Engineer: The target is the SGNH hydrolase-type esterase domain-containing protein from Lottia gigantea: MTTPRPNPETPKPQRTNTRRRLSLTTSPSSPACKPRRHNNEKDKSKWSIPTLTKPTVIIGSSNISNIPFLHPDTQAESYPGARIQHINTLLSKITPTTIPKKVLFHVGLNNQQESGESIHRRMLELLKLAKSKFPSATLYATQIPYSKELQ

The starting antibody Fv, numbered sequentially along VH and along VL, is: VH: QVHLVQSGSELKKPGASVKVSCKASGYSITDLTIKWVRQAPGQGLEWMGWIDKELDVIAYAQGFTGRFVFSLDTSVDTAFLEISSLKTEDTGIYYCATSSPSSDGPDYENFFILDVWGRGTLVTVSS VL: QSVLTQPPSASGTPGQSVNISCSGSSSLIRRDSVYWYQQLPGTAPKLLIYRNNKRPSGVPDRFSGSKSDTSASLAISGLRSEDEADYYCATTGSFFEPLLFGGGTKLTVL

Computed backbone of the complex, before any changes:
Amino acid sequence: MTTPRPNPETPKPQRTNTRRRLSLTTSPSSPACKPRRHNNEKDKSKWSIPTLTKPTVIIGSSNISNIPFLHPDTQAESYPGARIQHINTLLSKITPTTIPKKVLFHVGLNNQQESGESIHRRMLELLKLAKSKFPSATLYATQIPYSKELQ
Amino acid sequence: QVHLVQSGSELKKPGASVKVSCKASGYSITDLTIKWVRQAPGQGLEWMGWIDKELDVIAYAQGFTGRFVFSLDTSVDTAFLEISSLKTEDTGIYYCATSSPSSDGPDYENFFILDVWGRGTLVTVSS
Amino acid sequence: QSVLTQPPSASGTPGQSVNISCSGSSSLIRRDSVYWYQQLPGTAPKLLIYRNNKRPSGVPDRFSGSKSDTSASLAISGLRSEDEADYYCATTGSFFEPLLFGGGTKLTVL
């Protein structure tokens, strides 16, 4: 999985969490559809992932909902308020019948109250589980903007 | 015990490319997470990113997502850092580093413990 | 500029104790582990302190680390001339930028 590099460098002009994600990007040729925004749940164990049908899949928190247009080959599932561990639990529940070619995770902004060590552990756990669920897929994670200067 | 042996100094002109090597011994490079750290002349240490074959991860810090490429050749236990379109501000010492493998500690705790360093490779970019 | 602030220099005489500070926001220092590296002139960095206050094998106990909510400190007791080096603190950061280094402190032993 390749991704950017975050923006935690607060003493200087804003940068990090590079835009360009991973070694592969989706280049839409025309508008298709919008990300699916799941219900805001207090009990996040009630979330589920709909059947994955597209070759490119994006899974993550509410920021995914802001993508104005998806490429037709892309399925995007947005879980408002999701932390890394919540996406891990979602993945633990599935047995995919169709394996996507590419899976991108955009999550971690809601983990900002945790240490970098804890976030690192959670991301490794997520990626290891994803590799077992999608063994032939190329996995991506967005560079998470981790700014310890934010409150 | 793991050792990292880095290639020798490089003198390049702006616009050229350079490829720095970092050979692991004592362990297969597939058992290591290779981290890259830059130090500009008279300046401090700067994290560039990391690569891990077992996890299938290549991660670049912000500012290093363009002209910098990490790769591995597992047949010779060697990690590489390639810098294209060199600029004079790329002048500096480039270190590879890793954590000594541990059979007892969790991987995520050991990740942050950079106790093994290569000697560094000086790259000088000058007109 | 680094998000971790160290004094650019420190000095002491042999046998004295010195402290090198590393300041940051509460979220950088309180929540995250602090690491210290020594860089002798012309050499690669060497790990001195990990996870706030632990020493790797081979690092003498005259090096010690401590921290509070917004600051960490490397203490060097029984100062020796071979301790003259640059000292860097670091904290844990994001998955892609896991170590955030301070600007470094040049220690001179007079």

Analyst: Every structure and binding effect here comes from prediction, not laboratory measurement.

Engineer: Does VH Tyr108Arg + VL Glu97Ile hurt or help binding? The tyrosine rests against target Arg121, while the glutamate has no stable partner.

Analyst: Neither, by prediction, so the starting design remains the reference. The pose shifts and neither new side chain holds a contact, suggesting that the tyrosine's contact is dispensable here.

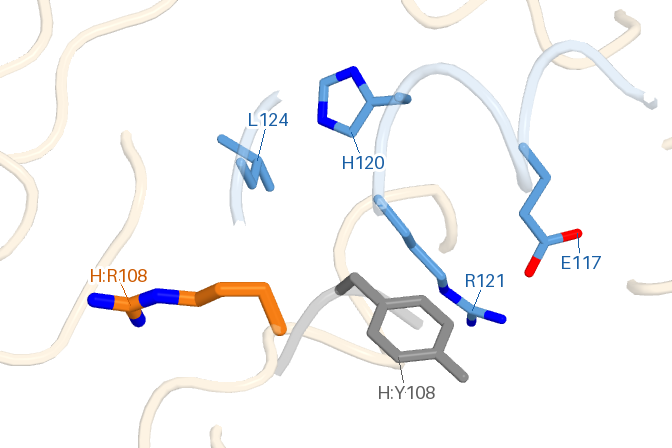
VH Tyr108Arg near target Glu117, His120, Arg121 and Leu124, with the old side chain gray, the new one orange and target residues blue. These views use one predicted model apiece and draw its polar contacts as dashes; a bond that most other predictions lack is treated as absent in the text.

Engineer: How does VH Tyr108Leu + VL Phe95Asp stack up against the reference? The tyrosine meets target Arg121, and the phenylalanine lies against target His120, Met123, Leu124 and Leu127.

Analyst: Roughly level in predicted binding. The leucine reaches target His120 and Arg121, but the aspartate only grazes target Gln143. New contacts may offset the lost ring: VH Trp50 and Val57 find the helix's leucines, and VH Asp56 pairs backbones with target Leu139.

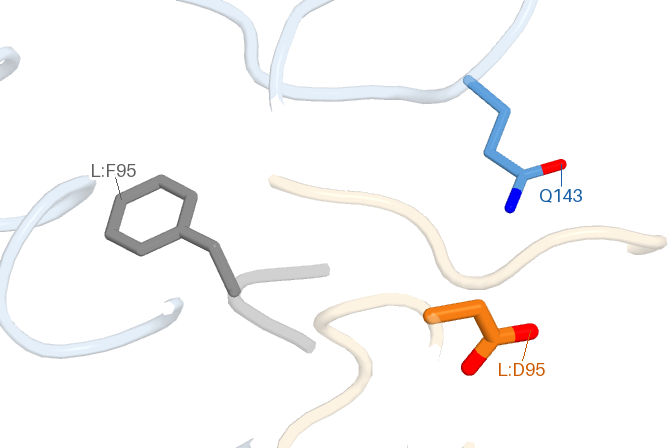
VL Phe95Asp near target Gln143, with the old binder overlaid on the new pose.

Engineer: How does VL Ser94Thr + VL Glu97Thr alter recognition? The serine brushes target Ile144 and Tyr146, and the glutamate is unengaged.

Analyst: Predicted recognition improves, and this becomes the reference. The pose shifts, but neither threonine holds a steady contact, so the contacts don't explain the gain.

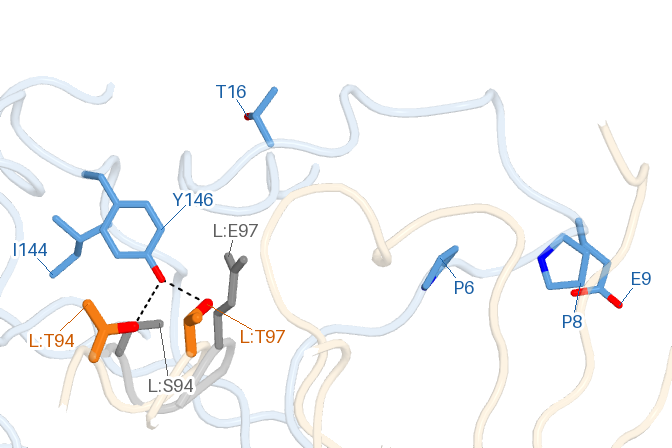
VL Ser94Thr + VL Glu97Thr with target Ile144 and Tyr146 among the residues shown.

Engineer: Does VH Tyr108Ser + VH Phe111Tyr + VL Arg31Lys hurt or help? The rings touch target Arg121 and His120 respectively. The arginine lines target Gln113 to Ser115, hydrogen bonding to Gln113.

Analyst: It is predicted to hurt. The serine loses contact, while the new tyrosine keeps target His120. The lysine bonds to target Gln112's backbone and touches Ser115. Lacking arginine's broad guanidinium, it may grip this loop less well, though no substitution is isolated.

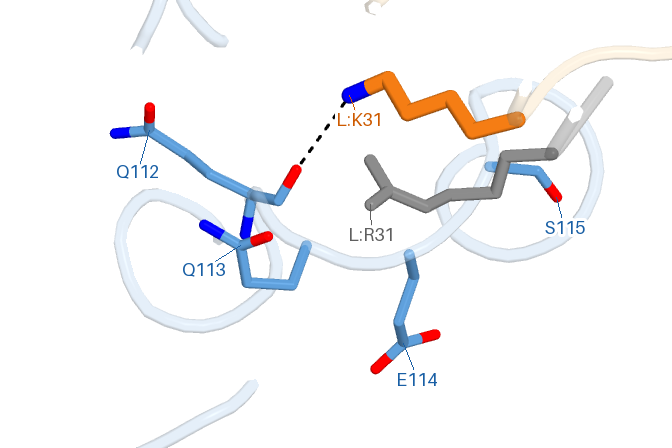
VL Arg31Lys beside target Gln112, Gln113, Glu114 and Ser115.

Engineer: How does VH Tyr108Phe + VL Leu28Phe compare? The old residues contact target Arg121 and Leu150 respectively.

Analyst: Roughly level, as modelled, so the reference stays. VH Phe108 retains target Arg121, suggesting that the hydroxyl is unnecessary. VL Phe28 merely skims target Tyr146.

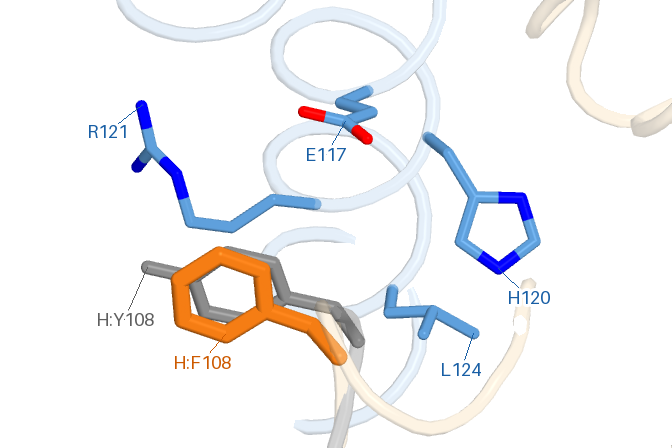
VH Tyr108Phe near target Glu117, His120, Arg121 and Leu124.

Engineer: What does VH Asp56Ser + VL Asp32Arg + VL Leu100Gly do to recognition? VH Asp56 grazes target Lys131, VL Asp32 touches target Ser115 and bonds to Gly116's backbone, and the leucine has no partner.

Analyst: Predicted recognition worsens, with a different pose. The serine bonds to target Lys131 and pairs backbones with Leu139, the glycine is unengaged, and the arginine makes only glancing contacts. Aspartate can accept hydrogen bonds from exposed backbone amides at a helix's start, which arginine is probably ill suited to do.

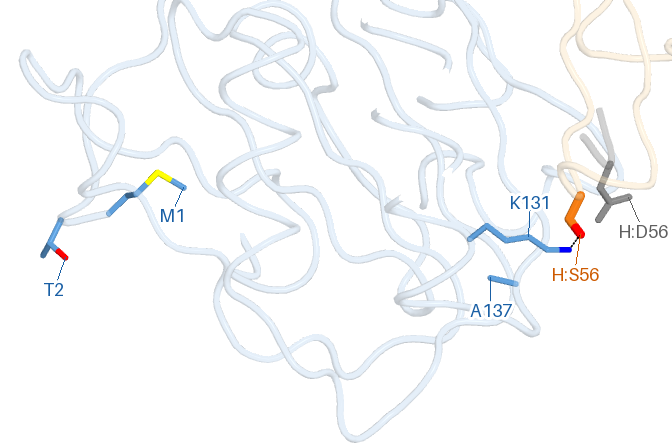
VH Asp56Ser near target Lys131 and Ala137.

Engineer: Does VL Thr94Arg + VL Leu100Glu hurt or help? Neither old residue has a steady target contact.

Analyst: It hurts, the prediction says. The arginine reaches target His120, Ile144 and Pro145, while the glutamate finds nothing. VL Arg31 loses its bond to target Gln113's backbone and VL Asp32 leaves target Ser115, so the shifted pose may cost more than it gains.

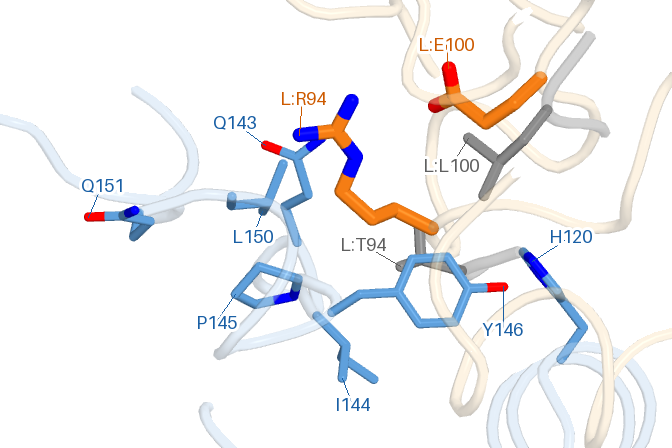
VL Thr94Arg + VL Leu100Glu with target His120, Ile144 and Pro145.

Engineer: How does VH Glu109Gln + VL Ser33Tyr + VL Phe95Ser stack up? The glutamate is unengaged, the serine hydrogen bonds to target Glu117, and the phenylalanine covers target His120, Met123, Leu124 and Leu127.

Analyst: Far ahead in predicted binding, making it the new reference. The glutamine and tyrosine both settle against target Glu117, and VL Ser95 bonds to target Val107's backbone. VH Trp50 and Val57 gain target Leu127, and VH Asp56 pairs backbones with target Leu139. Removing a negative charge near target Glu117 and a bulky ring plausibly permits this seating, but the substitutions share the credit.

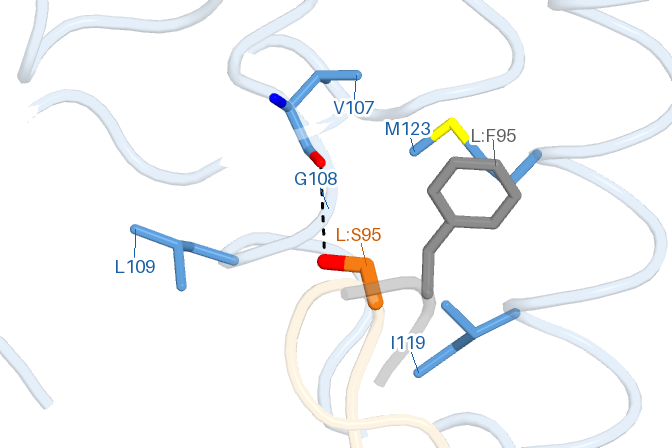
VL Phe95Ser near target Val107, Ile119 and Met123, with the old binder overlaid on the new pose.

Engineer: How does VH Leu55Thr + VH Phe111Tyr alter recognition? The leucine leans on target Lys128, and the phenylalanine on target His120.

Analyst: Predicted recognition worsens sharply, and no reliable pose emerges, so contacts can't explain it. Both mutants with VH Phe111Tyr fall behind, which makes the added hydroxyl a suspect, though it never appears alone.

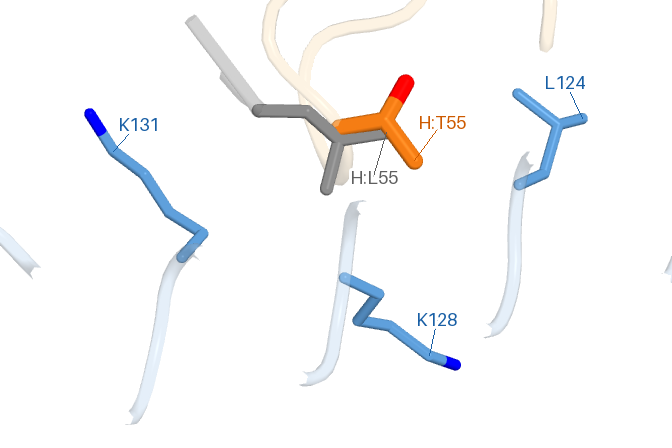
VH Leu55Thr with target Leu124, Lys128 and Lys131.

Engineer: Does VH Leu55Tyr + VH Asp56Asn hurt or help? The leucine meets target Lys128. The aspartate forms a salt bridge with target Lys131 and pairs backbones with Leu139.

Analyst: Neither, by prediction, and the reference stands. The tyrosine spreads across target Leu124, Leu127 and Lys128. The asparagine keeps the pairing and bonds to target Ala137's backbone. These gains may balance the lost salt bridges, its own and that of VH Asp107 with target Lys128.

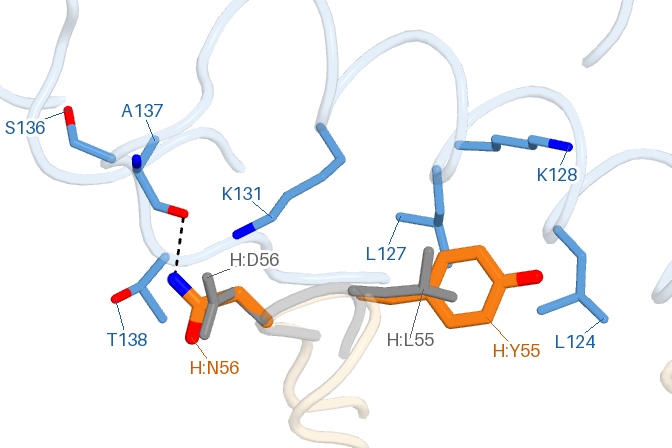
VH Leu55Tyr + VH Asp56Asn near target Leu124, Leu127, Lys128, Lys131 and Ala137.

Engineer: How does VH Glu54Gln + VH Ile58Phe + VH Phe111Gln compare? The glutamate brushes target Lys131, and the phenylalanine touches target His120. The isoleucine contacts target Thr138 and Tyr140, pairing backbones with Leu139 and Ala141.

Analyst: Far behind in predicted binding. VH Gln111 still meets target His120, but the other new residues hold nothing, and VH Asp56 loses its backbone pairing too. Beta-branched isoleucine favors strands, so replacing it may help undo the pairing.

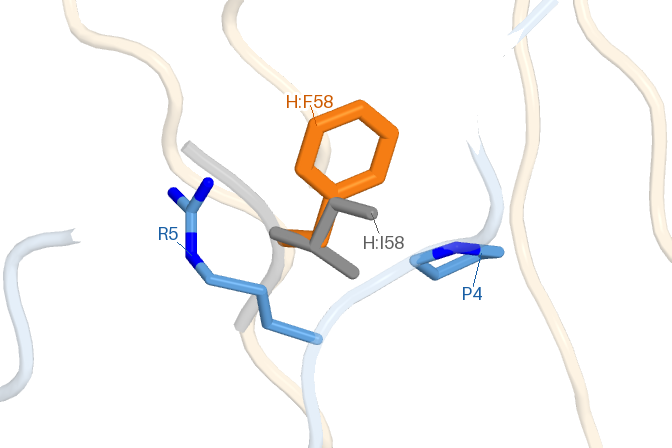
VH Ile58Phe with target Pro4 and Arg5, the old binder overlaid on the new pose.

Engineer: What does VH Gln109Glu + VL Ser95Ile do to recognition? The glutamine rests on target Glu117, and the serine bonds to target Val107's backbone.

Analyst: Predicted recognition worsens greatly. The glutamate disengages, plausibly repelled by target Glu117. The isoleucine moves against target His120 and Met123, while VH Trp50 loses His120 and VH Ile58 and Ala59 lose target Ala141. A hydrophobic side chain here may compete with VH for the helix.

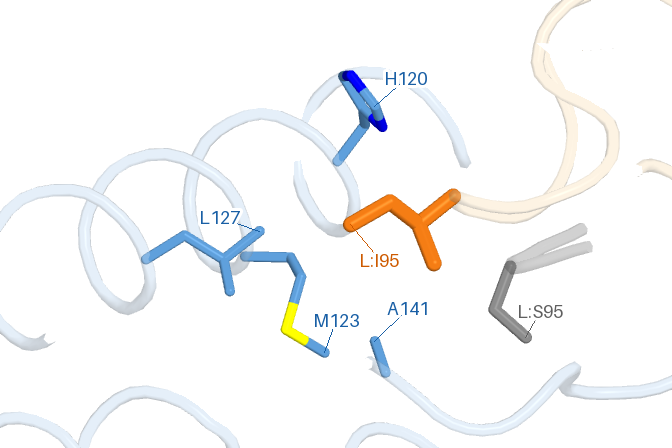
VL Ser95Ile near target His120, Met123, Leu127 and Ala141, with the old binder overlaid on the new pose.

Engineer: Does VH Asp107Val + VL Arg31Thr + VL Tyr33Asn hurt or help? The aspartate touches target Leu124 and forms a salt bridge with Lys128. The arginine lines target Gln112 to Ser115, bonding to their backbone, and the tyrosine meets target Glu117.

Analyst: It is predicted to hurt badly. No dependable pose remains to inspect. Losing a charge and shortening side chains at several anchors may simply remove too much.

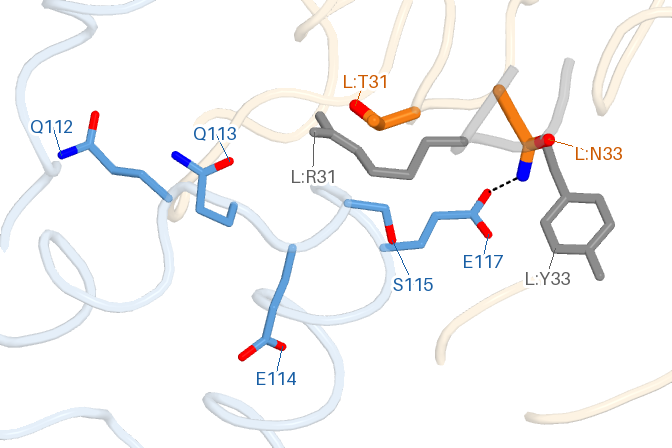
VL Arg31Thr + VL Tyr33Asn with target Gln112 to Ser115 and Glu117.

Engineer: How does VH Ile58Trp + VL Ser95Thr + VL Phe96Leu stack up? The isoleucine runs along target Thr138 to Ala141, and the serine bonds to target Val107. The phenylalanine nestles among target His106, Leu109, Thr142 and Gln143.

Analyst: Far behind, as computed. The tryptophan strays to target Asn7, the threonine bonds to the backbone of target Thr142 and Ile144, and the leucine keeps only target Gln143. Again an aromatic at VH 58 accompanies lost strand pairing, though the smaller VL Leu96 may also contribute.

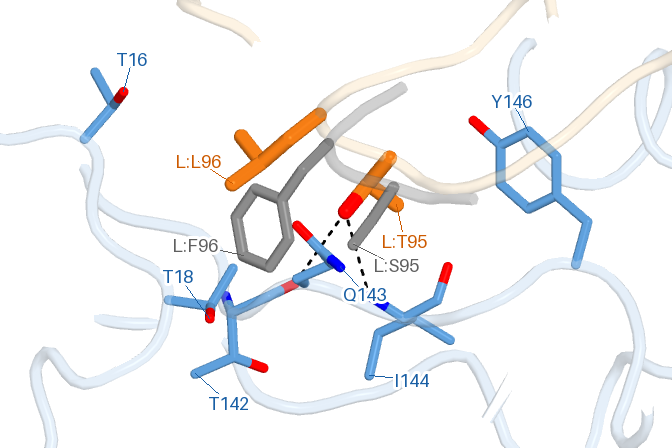
VL Ser95Thr + VL Phe96Leu near target Thr142, Gln143, Ile144 and Tyr146, with the old binder overlaid on the new pose.

Engineer: How does VL Tyr35Trp + VL Arg51Tyr alter recognition? The tyrosine grazes target Glu117, with which the arginine forms a salt bridge.

Analyst: Predicted recognition is essentially unchanged, so the reference holds. The tryptophan is unengaged, but VL Tyr51 and VH Gln109 hydrogen bond to target Glu117. Neutral donors can apparently stand in for the positive charge.

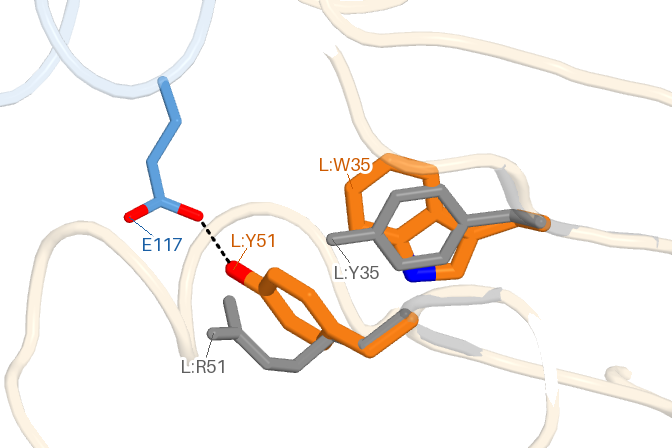
VL Tyr35Trp + VL Arg51Tyr near target Glu117, with the old binder overlaid on the new pose.

Engineer: Does VH Leu55Tyr + VL Gly93Phe + VL Thr94Val hurt or help? The leucine meets target Lys128. Both VL residues skim target Ile119, and the glycine also skims Gly116.

Analyst: It is expected to hurt. The tyrosine again covers target Leu124, Leu127 and Lys128, while the phenylalanine and valine reach target Pro145 and Tyr146 respectively. VH loses several contacts as the pose shifts. Since VH Leu55Tyr was tolerated earlier, the VL changes, especially bulk replacing glycine, seem likelier causes.

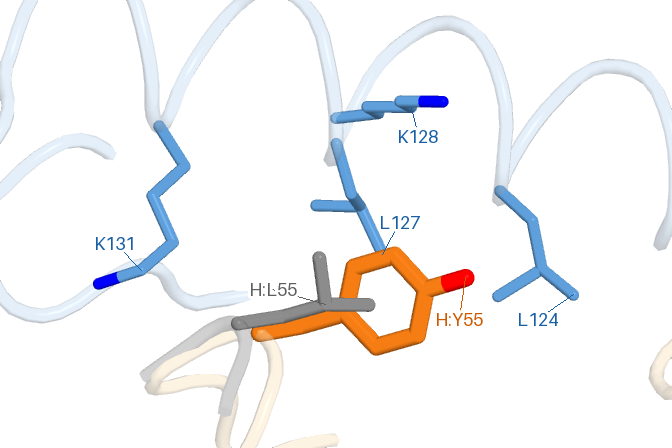
VH Leu55Tyr beside target Leu124, Leu127, Lys128 and Lys131.

Engineer: How does VH Phe111Met + VH Phe112Leu compare? Both rings contact target His120, and VH Phe112 also meets target Glu117.

Analyst: Far behind in predicted binding. The methionine moves to target Leu124, the leucine keeps only His120, and VH Trp50 loses His120. That histidine seems to need flat aromatic neighbors.

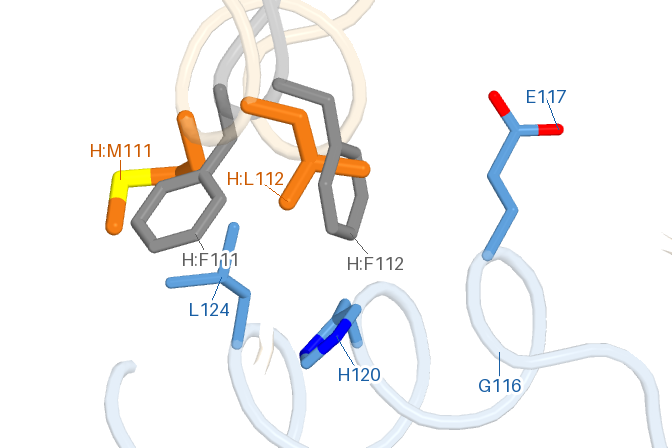
VH Phe111Met + VH Phe112Leu near target Gly116, Glu117, His120 and Leu124.

Engineer: Which design comes out best overall?

Analyst: The one carrying VH Glu109Gln + VL Ser33Tyr + VL Ser94Thr + VL Phe95Ser + VL Glu97Thr. Its predicted binding is far ahead of the start, with a confidently modelled interface: VH: QVHLVQSGSELKKPGASVKVSCKASGYSITDLTIKWVRQAPGQGLEWMGWIDKELDVIAYAQGFTGRFVFSLDTSVDTAFLEISSLKTEDTGIYYCATSSPSSDGPDYQNFFILDVWGRGTLVTVSS VL: QSVLTQPPSASGTPGQSVNISCSGSSSLIRRDYVYWYQQLPGTAPKLLIYRNNKRPSGVPDRFSGSKSDTSASLAISGLRSEDEADYYCATTGTSFTPLLFGGGTKLTVL

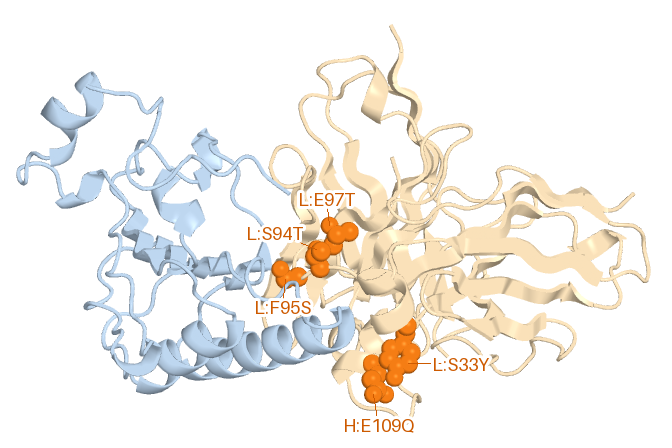
The whole final complex, with the target pale blue, the binder pale orange and side chains differing from the start as orange spheres.

Engineer: What does this target want from a binder?

Analyst: The predictions favor covering the target helix from Gly116 to Lys131 while VH 56 to 60 follows the neighboring strand, with isoleucine at VH 58. They favor aromatic VH Trp50, Phe111 and Phe112 around target His120, and hydrogen bond donors or a positive charge near target Glu117, with neutral glutamine at VH 109. VL Arg31 and Asp32 hold the target's loop and the start of its helix, while small, polar VL Ser95 and aromatic VL Phe96 fit around target His106 to Leu109.

VH 108 tolerates several side chains, and the salt bridges appear replaceable when other contacts compensate. With the caution that substitutions always came in groups, the predictions argue against aromatics at VH 58, added bulk at VL 93 to 95, negative charge near target Glu117 and replacing the phenylalanines beside target His120.